Substitutions in an Antibody Against Cold Shock Protein CspA

The target was CspA from Rhodobacterales, a member of the cold shock family of small nucleic acid-binding proteins. Its site combined a strand surface rich in aromatic side chains with charged loops and a short helix.

Target sequence: MPSGTVKWFNTTKGYGFIEPDEGGKDVFVHISQVERSGLTGLSDNMKVGYELTEGRDGRQMAGDIRPL

Starting antibody Fv: VH: QVQLLESGGKLVKPGGSLRLSCAASGFTFSDYGMIWIRQAPGKGLEWISYIQPILGYAIYADSLMGRFTISRDNAKNSLYLQMNSLRTEDTAVYYCARKDVGPDPDTDEVINYLHWGQGTLVTVSS VL: DIVMTQSPLSLPVTPGEPASISCRSSQSLLDGRGKQDLEWYLQKPGQSPQLLIYLASNRFSGVPDRFSGSGSGTDFTLKISRVEAEDAGVYYCMQNLQIPYTFGGGTKVEIK

Backbone model:
């Protein structure tokens, strides 16, 4: 189960990034995935669980986001 | 293919109301934030409003707050702009736009831009 | 609001000649991640605007390499190395650093 820390998120830009606990490249998160997870936004430094999902261009992004 | 088609523009008198529609096709509408932008004849571009993909929270240009309302119906793949108390300076082509945000596969940058519709002309005149 | 100022307002160009368009912002467009939140759009006659350049200098997919963007902070430039007839239209810069998103006044490029 992937988990990480929200590095940055901005609702008007419509995206942010999660720093994975296991290391590696930061994970892109789109506002629509945040909203589908039942959240209005993400806060900097928030601890989250998430799943990797496929974006519109076939690239991975975070989905199923839950506060930890 | 991505398509955005605005409709409902017409001649209205000052003080009148008008509702614009934007029909979306060729993509999952609920994945995207949406924007209205206008262009007065022979003039530049002016951002009007933004609406979030799912929860529908909206942000407006200060000069238009209280007169215009953006809304969306994700089941109908449609974006709307309700315009009230219209003035002659509201005469413009009105564009809807899809806010495209995602990782660029070639540059590791986040690509963030607007995909524009065709526009619909609103004329406010006596 | 961030004011965006373009110059020149009108730019007649002979085919094959270079063109240069200036855009200045009333405050820095550098965001918290070190990126310049500045885009260039072209509105060809009878068409809606289309993206040319994002993040001040990155060409959008399918845009010919004769287009280049540069600049940082408050001072940005779009260059066309050899103008072609299809490049005619109105060019706009746009900042997307903060709401309200704002546009330059436009530069009309005319082909002679």
């Amino acid at each position: 189960m992937p988990s990480g820390t929200v590095k940055w998120f901005n609702t008007t830009k419509g995206y942010g990034f999660i720093e994975p606990d296991e290391g590696g490249k930061d994970v892109f998160v789109h506002i629509s995935q945040v909203e589908r997870s039942g959240l209005t936004g993400l806060s900097d430094n928030m601890k989250v669980g998430y799943e990797l999902t496929e974006g519109r261009d076939g690239r991975q992004m975070a989905g199923d986001i839950r506060p930890l | 293919q991505v398509q955005l088609l605005e409709s409902g523009g017409k001649l209205v008198k000052p003080g009148g109301s008008l509702r614009l529609s934007c029909a979306a096709s060729g993509f999952t509408f609920s994945d995207y934030g949406m924007i209205w932008i206008r262009q007065a004849p022979g003039k530049g571009l002016e951002w009007i409003s933004y609406i979030q993909p799912i929860l529908g929270y909206a942000i407006y240009a200060d000069s238009l707050m209280g007169r215009f309302t953006i809304s969306r119906d994700n089941a109908k793949n449609s974006l709307y702009l309700q315009m009230n108390s219209l003035r002659t300076e509201d005469t413009a082509v009105y564009y809807c736009a899809r806010k495209d945000v995602g990782p660029d596969p070639d540059t590791d940058e986040v690509i963030n831009y607007l995909h524009w519709g065709q526009g619909t002309l609103v004329t406010v005149s006596s | 609001d961030i004011v965006m100022t373009q110059s020149p307002l009108s730019l007649p160009v002979t085919p094959g000649e270079p063109a240069s368009i200036s855009c200045r912002s009333s405050q820095s467009l550098l965001d918290g991640r070190g990126k310049q939140d500045l885009e260039w759009y072209l509105q060809k006659p009878g068409q809606s605007p289309q993206l040319l350049i994002y993040l001040a200098s990155n060409r959008f997919s399918g845009v010919p390499d004769r287009f280049s963007g540069s600049g940082s902070g408050t001072d940005f430039t779009l260059k066309i190395s050899r103008v072609e007839a299809e490049d005619a239209g109105v060019y706009y810069c746009m900042q997307n650093l903060q709401i309200p998103y704002t546009f330059g006044g436009g530069t009309k490029v005319e082909i002679k």

Residues are numbered sequentially along each chain. All structures and binding changes were computed from modelled interfaces, not measured. Each step was compared with the parent sequence, the best design up to that point.

The first step changed heavy-chain Y to Q at position 32, I to K at 54 and D to Q at 106. Y32 had hydrogen-bonded to target R56, I54 lay against target E35 and R36, and D106 had no steady partner. Predicted affinity fell sharply, and the antibody could not be placed reliably. Lysine beside R36 may have been repelled.

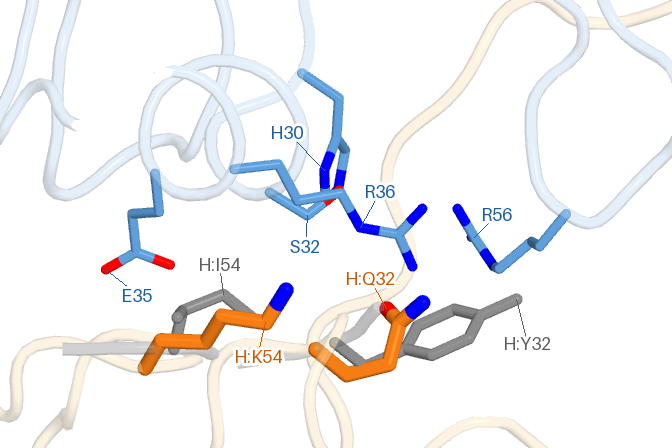
Heavy-chain I to K at 54 and Y to Q at 32 near target H30, S32, E35, R36 and R56, with old side chains gray, new ones orange and target residues blue. In every panel, a dashed line is a polar contact in that particular model; the text follows the consensus of the predictions, so the two can differ.

The second step changed heavy-chain Y to W at position 50, I to L at 54 and P to N at 103, and light-chain Y to R at 101. Y50 had grazed target T11 and I31, I54 met the helix, P103 rested on target F28 and R59, and Y101 bonded to the target T12 backbone. The variant ranked worse. Its placement was too uncertain to suggest a cause.

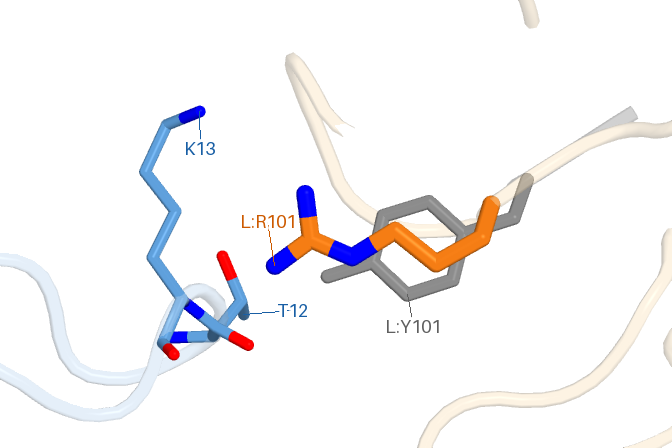
Light-chain Y to R at 101 near target T12 and K13, with the variant laid onto the parent's pose.

Next came heavy-chain D to Q at position 31, I to T at 54 and L to V at 55. D31 had formed a salt bridge with target R36, while I54 and L55 held target E35 through backbone hydrogen bonds and packing. Together these were predicted to destabilize the complex greatly. No dependable model emerged, but losing both charge and hydrophobic surface plausibly loosened the hold on the helix.

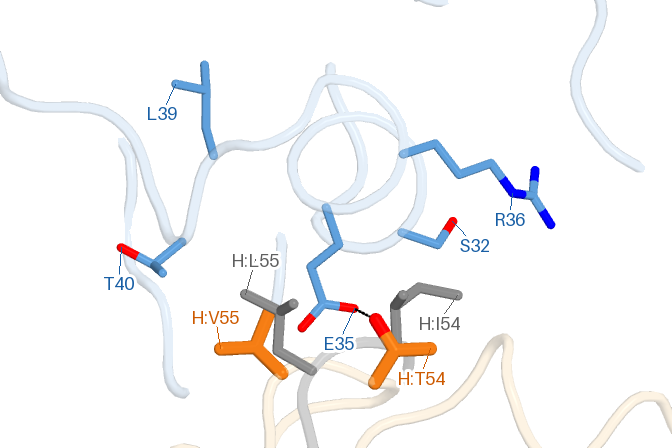
Heavy-chain L to V at 55 and I to T at 54 with target S32, E35, R36, L39 and T40.

The fourth step changed heavy-chain S to G at position 30, I to V at 54 and V to G at 101. S30 had hydrogen-bonded to target R36, I54 lay beside it, and V101 covered target Y15 and F28. Predicted affinity fell. V54 kept its helix contacts, but G30 retained only a backbone bond, G101 scarcely reached the aromatic surface, and packing against target T40 disappeared. The smaller residues probably buried too little.

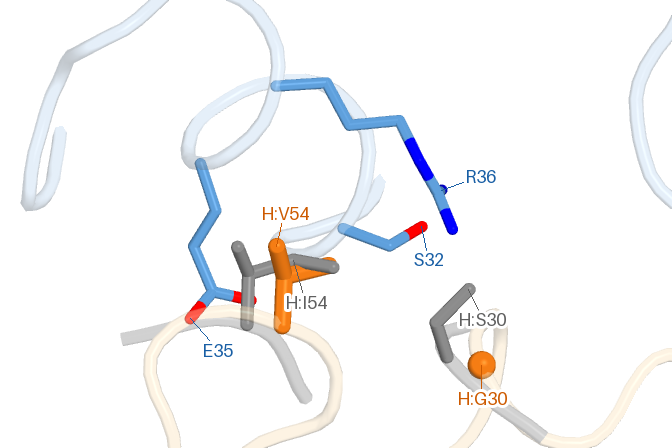
Heavy-chain I to V at 54 and S to G at 30 with target S32, E35 and R36.

The fifth step changed heavy-chain L to K at position 55 and V to P at 101, and light-chain N to D at 96. These residues had touched, respectively, target E35 and T40, Y15 and F28, and K13. The design ranked far worse and had no reliable binding mode. Offering opposite charges to E35 and K13 was apparently not enough.

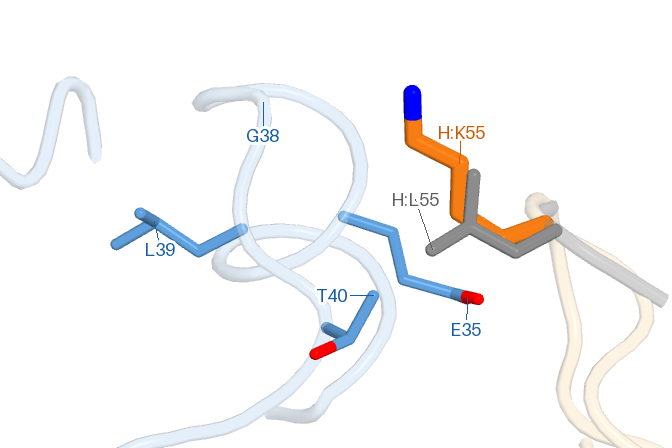
Heavy-chain L to K at 55 with target E35, G38, L39 and T40.

The sixth step changed heavy-chain I to V at position 59 and G to Y at 102. I59 had rested on target T12, and G102 had skimmed target F28. Predicted affinity rose, and this became the parent sequence. V59 only brushed T12, Y102 lay lightly against target F28 and R56, and heavy-chain Q52 gained a hydrogen bond to target E35. That bond may have helped, but the faint contacts of the new residues explained little.

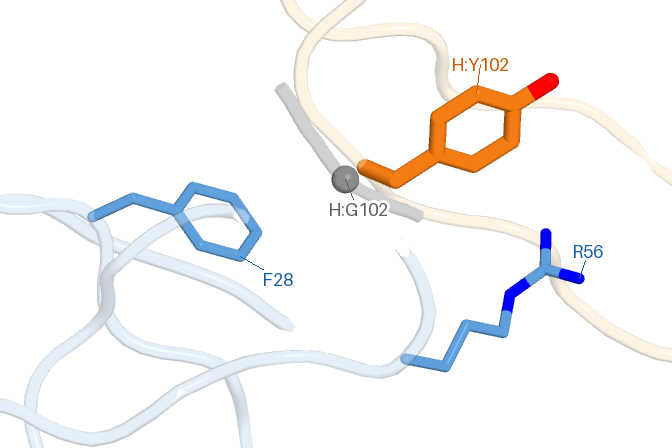
Heavy-chain G to Y at 102 with target F28 and R56.

The seventh step changed heavy-chain I to Y at position 54, K to L at 99 and N to E at 112. I54 had contacted target E35 and R36, K99 lay along target K13, and N112 grazed target K13 and Y15. Predicted affinity dropped steeply. E112 formed a salt bridge with K13, but L99 hardly reached it, Y54 lost the backbone bond to E35, and heavy-chain S30 and Q52 lost their helix bonds. The bulky ring may have displaced its loop.

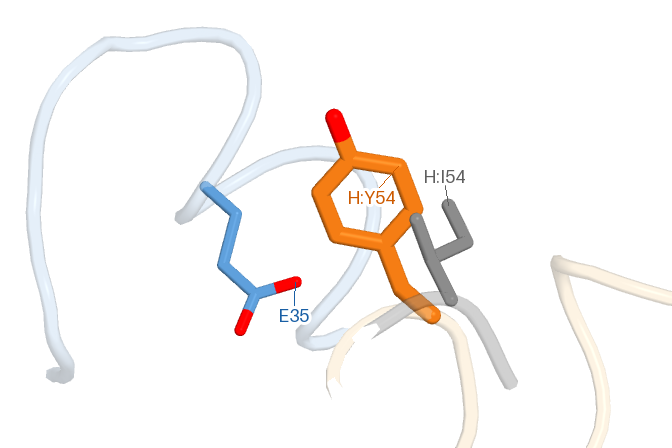
Heavy-chain I to Y at 54 with target E35, the parent laid onto the variant's pose.

The eighth step changed heavy-chain Y to E at position 32, L to M at 55, R to L at 98 and D to F at 108. Y32 and the like-charged R98 had been near target R56, L55 met target E35 and T40, and D108 paired with target K25. The variant ranked worse. E32 paired with R56 and M55 reached target G38 and L39, but F108 merely leaned on K25. Losing that salt bridge, the Q52 bond and light-chain R33's contact with target W8 perhaps outweighed the gains.

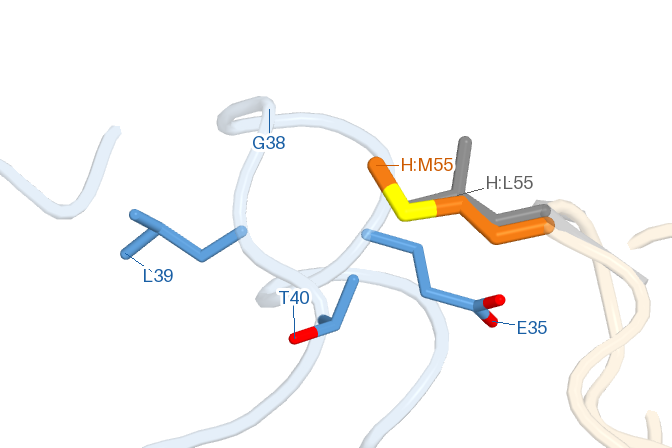
Heavy-chain L to M at 55 with target E35, G38, L39 and T40.

The ninth step changed heavy-chain Q to N at position 52 and P to V at 53. Q52 had bonded to target E35, and P53 nestled against target I31 and S32. The pair was predicted to destabilize the complex severely, and the pose was unresolved. Proline restricts the backbone, so its removal may have disturbed the loop's shape.

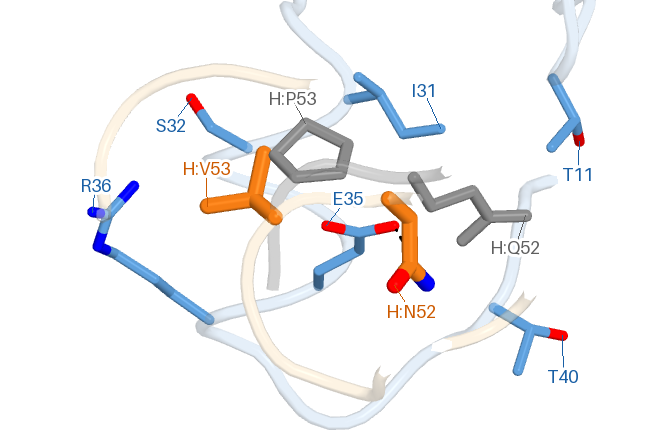
Heavy-chain P to V at 53 and Q to N at 52 with target T11, I31, S32, E35, R36 and T40.

The tenth step changed heavy-chain P to Q at position 53 and L to N at 55, residues that had covered target I31, S32, E35 and T40. Predicted affinity fell a long way. No trustworthy structure resulted, though polar amides would be poor replacements for nonpolar packing.

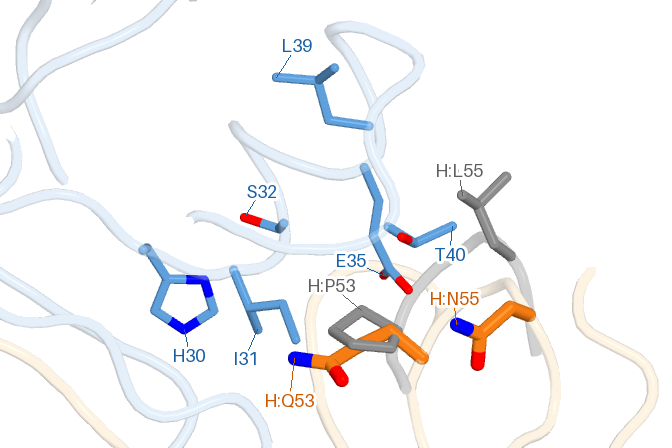
Heavy-chain L to N at 55 and P to Q at 53 with target H30, I31, S32, E35, L39 and T40.

The eleventh step changed heavy-chain P to V at position 53, L to G at 55, Y to D at 57 and Y to F at 102. The first three had lined the target from I31 to T40, while Y102 grazed target F28 and R56. The result ranked far worse, with uncertain placement. Stripping so much surface from one loop was a likely cause.

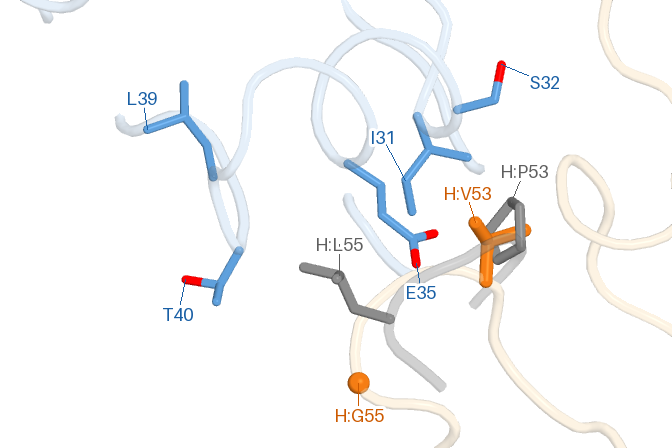
Heavy-chain P to V at 53 and L to G at 55 with target I31, S32, E35, L39 and T40.

The twelfth step changed heavy-chain L to G at position 55 and light-chain Y to H at 101. L55 had held target E35 and T40, and Y101 hydrogen-bonded to target T12. Predicted affinity fell heavily. G55 scarcely met E35, H101 had no stable partner, and neighbouring bonds to target T11 and E35 vanished. Two anchors seemed to have loosened at once.

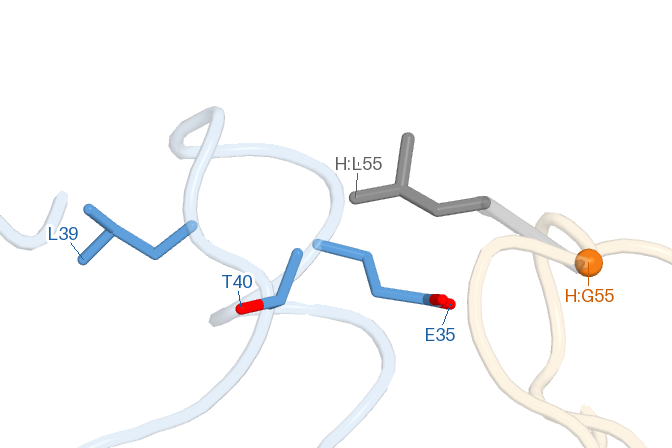
Heavy-chain L to G at 55 with target E35, L39 and T40.

The thirteenth step changed heavy-chain S to D at position 30, Y to N at 50, Y to I at 57 and P to Y at 103. S30 had bonded to target R36, Y50 met target T11 and T12, Y57 touched target T40, and P103 lay on target F28 and R59. The set was predicted to stabilize the complex and became the parent sequence. D30 formed a salt bridge with R36, I57 kept T40, and Y103 lay against target F17 and F28. Charge pairing and aromatic packing probably outweighed the lost contacts at position 50 and the broken bridge from heavy-chain D108 to target K25.

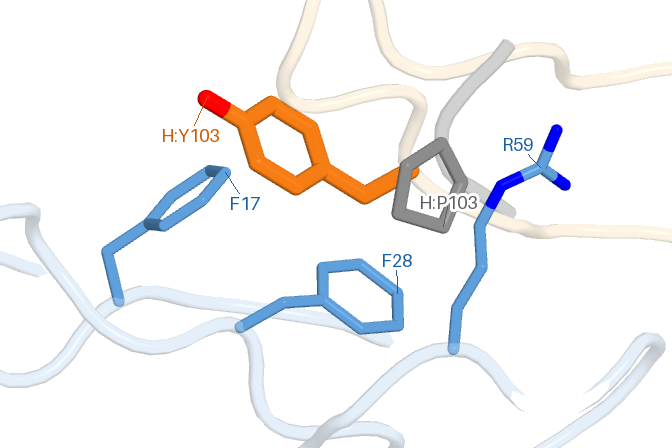
Heavy-chain P to Y at 103 with target F17, F28 and R59.

The fourteenth step changed heavy-chain L to N at position 55, G to M at 56 and Y to H at 103. L55 had contacted target E35 and T40, G56 skimmed E35, and Y103 covered target F17 and F28. The design ranked worse. H103 kept both partners, M56 added nothing evident, and N55 gained hydrogen bonds to target E35 and L39, but packing against T40 was lost. The new polar bonds apparently did not compensate.

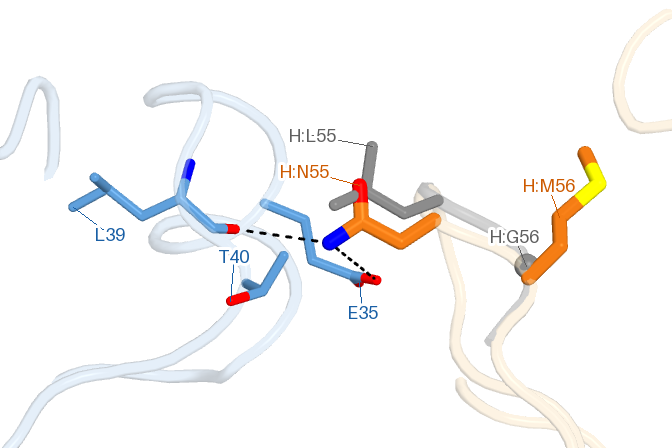
Heavy-chain L to N at 55 and G to M at 56 with target E35, L39 and T40.

The fifteenth step changed heavy-chain P to N at position 53, L to V at 55, V to I at 101 and Y to T at 102. P53 and L55 had flanked the helix, V101 touched target Y15, F28 and H30, and Y102 now rested on target R56 and R59. Predicted affinity declined markedly. V55 and I101 preserved their contacts, whereas N53 only brushed the helix and T102 left both arginines, making these two the likelier causes.

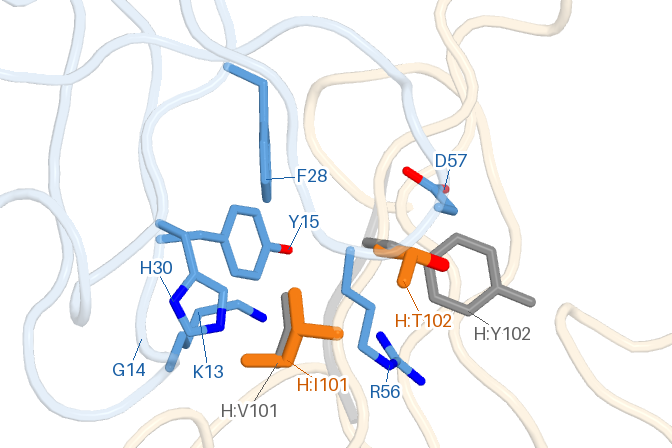
Heavy-chain V to I at 101 and Y to T at 102 with target K13, G14, Y15, F28, H30, R56 and D57.

The sixteenth step changed heavy-chain G to L at position 56 and light-chain D to Y at 37. G56 had lain at the edge of target E35, and D37 formed a salt bridge with target K13. The variant ranked far worse. Y37 lay against K13 and bonded to target Y15 but could not offset the lysine's charge. L56 found no partner and may have strained its loop, since heavy-chain I57 left target T40.

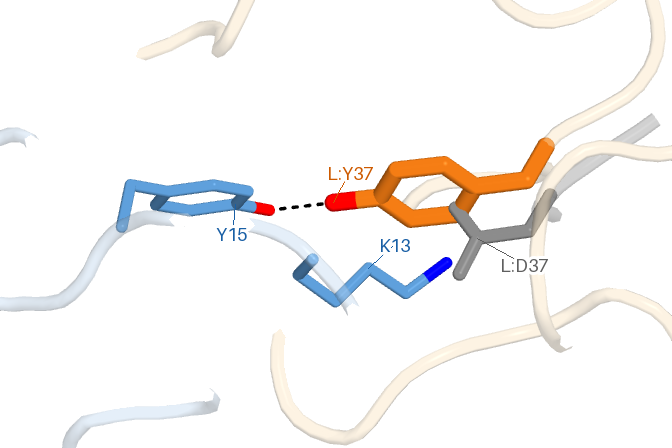
Light-chain D to Y at 37 with target K13 and Y15.

The seventeenth step changed heavy-chain Q to S at position 52 and D to N at 104, and light-chain D to N at 31. Q52 had touched target I31 and bonded to target E35, D104 grazed target R59, and light-chain D31 grazed target K13 and Y15. Predicted affinity rose, and the substitutions were kept. S52 preserved the E35 bond, N104 settled against R59, and N31 made no steady contact. Heavy-chain D31 and Y102 gained packing with target R56 and D57, so a closer fit to that loop may have helped.

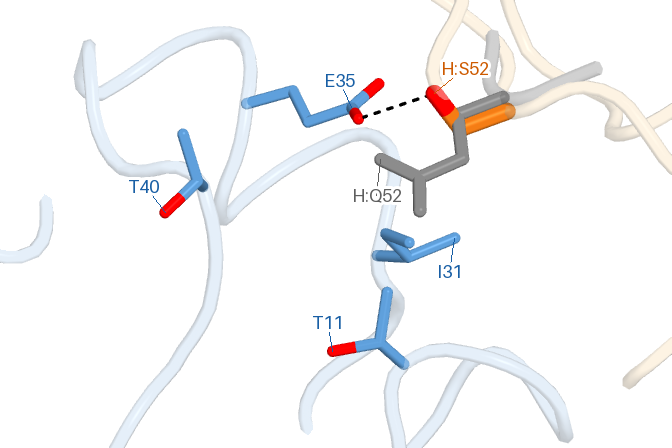
Heavy-chain Q to S at 52 with target T11, I31, E35 and T40.

This design, combining the sixth, thirteenth and seventeenth steps, was the best overall. It ranked far better than the start, with a confidently modelled interface.

Final antibody Fv: VH: QVQLLESGGKLVKPGGSLRLSCAASGFTFDDYGMIWIRQAPGKGLEWISNISPILGIAVYADSLMGRFTISRDNAKNSLYLQMNSLRTEDTAVYYCARKDVYYNPDTDEVINYLHWGQGTLVTVSS VL: DIVMTQSPLSLPVTPGEPASISCRSSQSLLNGRGKQDLEWYLQKPGQSPQLLIYLASNRFSGVPDRFSGSGSGTDFTLKISRVEAEDAGVYYCMQNLQIPYTFGGGTKVEIK

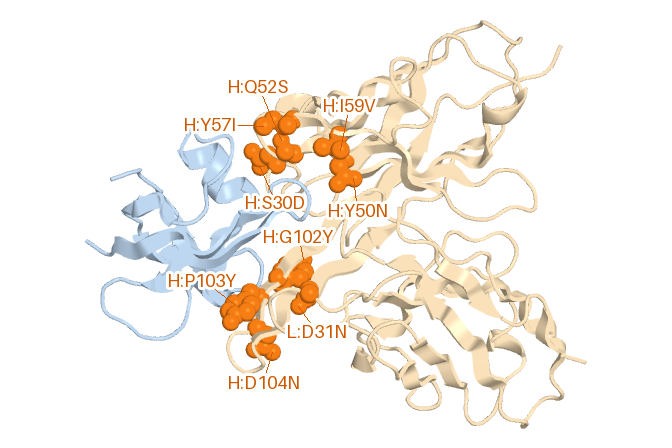
The final complex, with the target pale blue, the antibody pale orange and side chains differing from the start as orange spheres.

Because substitutions always came in groups, no single position's effect was isolated. Around the target helix, the predictions favored heavy-chain aspartates at 30 and 31 facing R36, a hydrogen-bonding residue at 52 facing E35, and nonpolar P53, I54, L55 and I57 covering the stretch from I31 to T40. On target Y15, F17 and F28, they favored hydrophobic heavy-chain V101 and V110 and an aromatic ring at 103, with Y102 and N104 meeting the loop around target D57 and R59. Target K13 was best served by the charge of light-chain D37, and target T12 by a hydrogen bond from light-chain Y101.

The predictions argued against altering heavy-chain positions 53 to 56, since every variant that did so ranked worse. They also disfavored trading established packing for new charges or hydrogen bonds, and leaving the charge of target K13 or R36 without an acidic partner.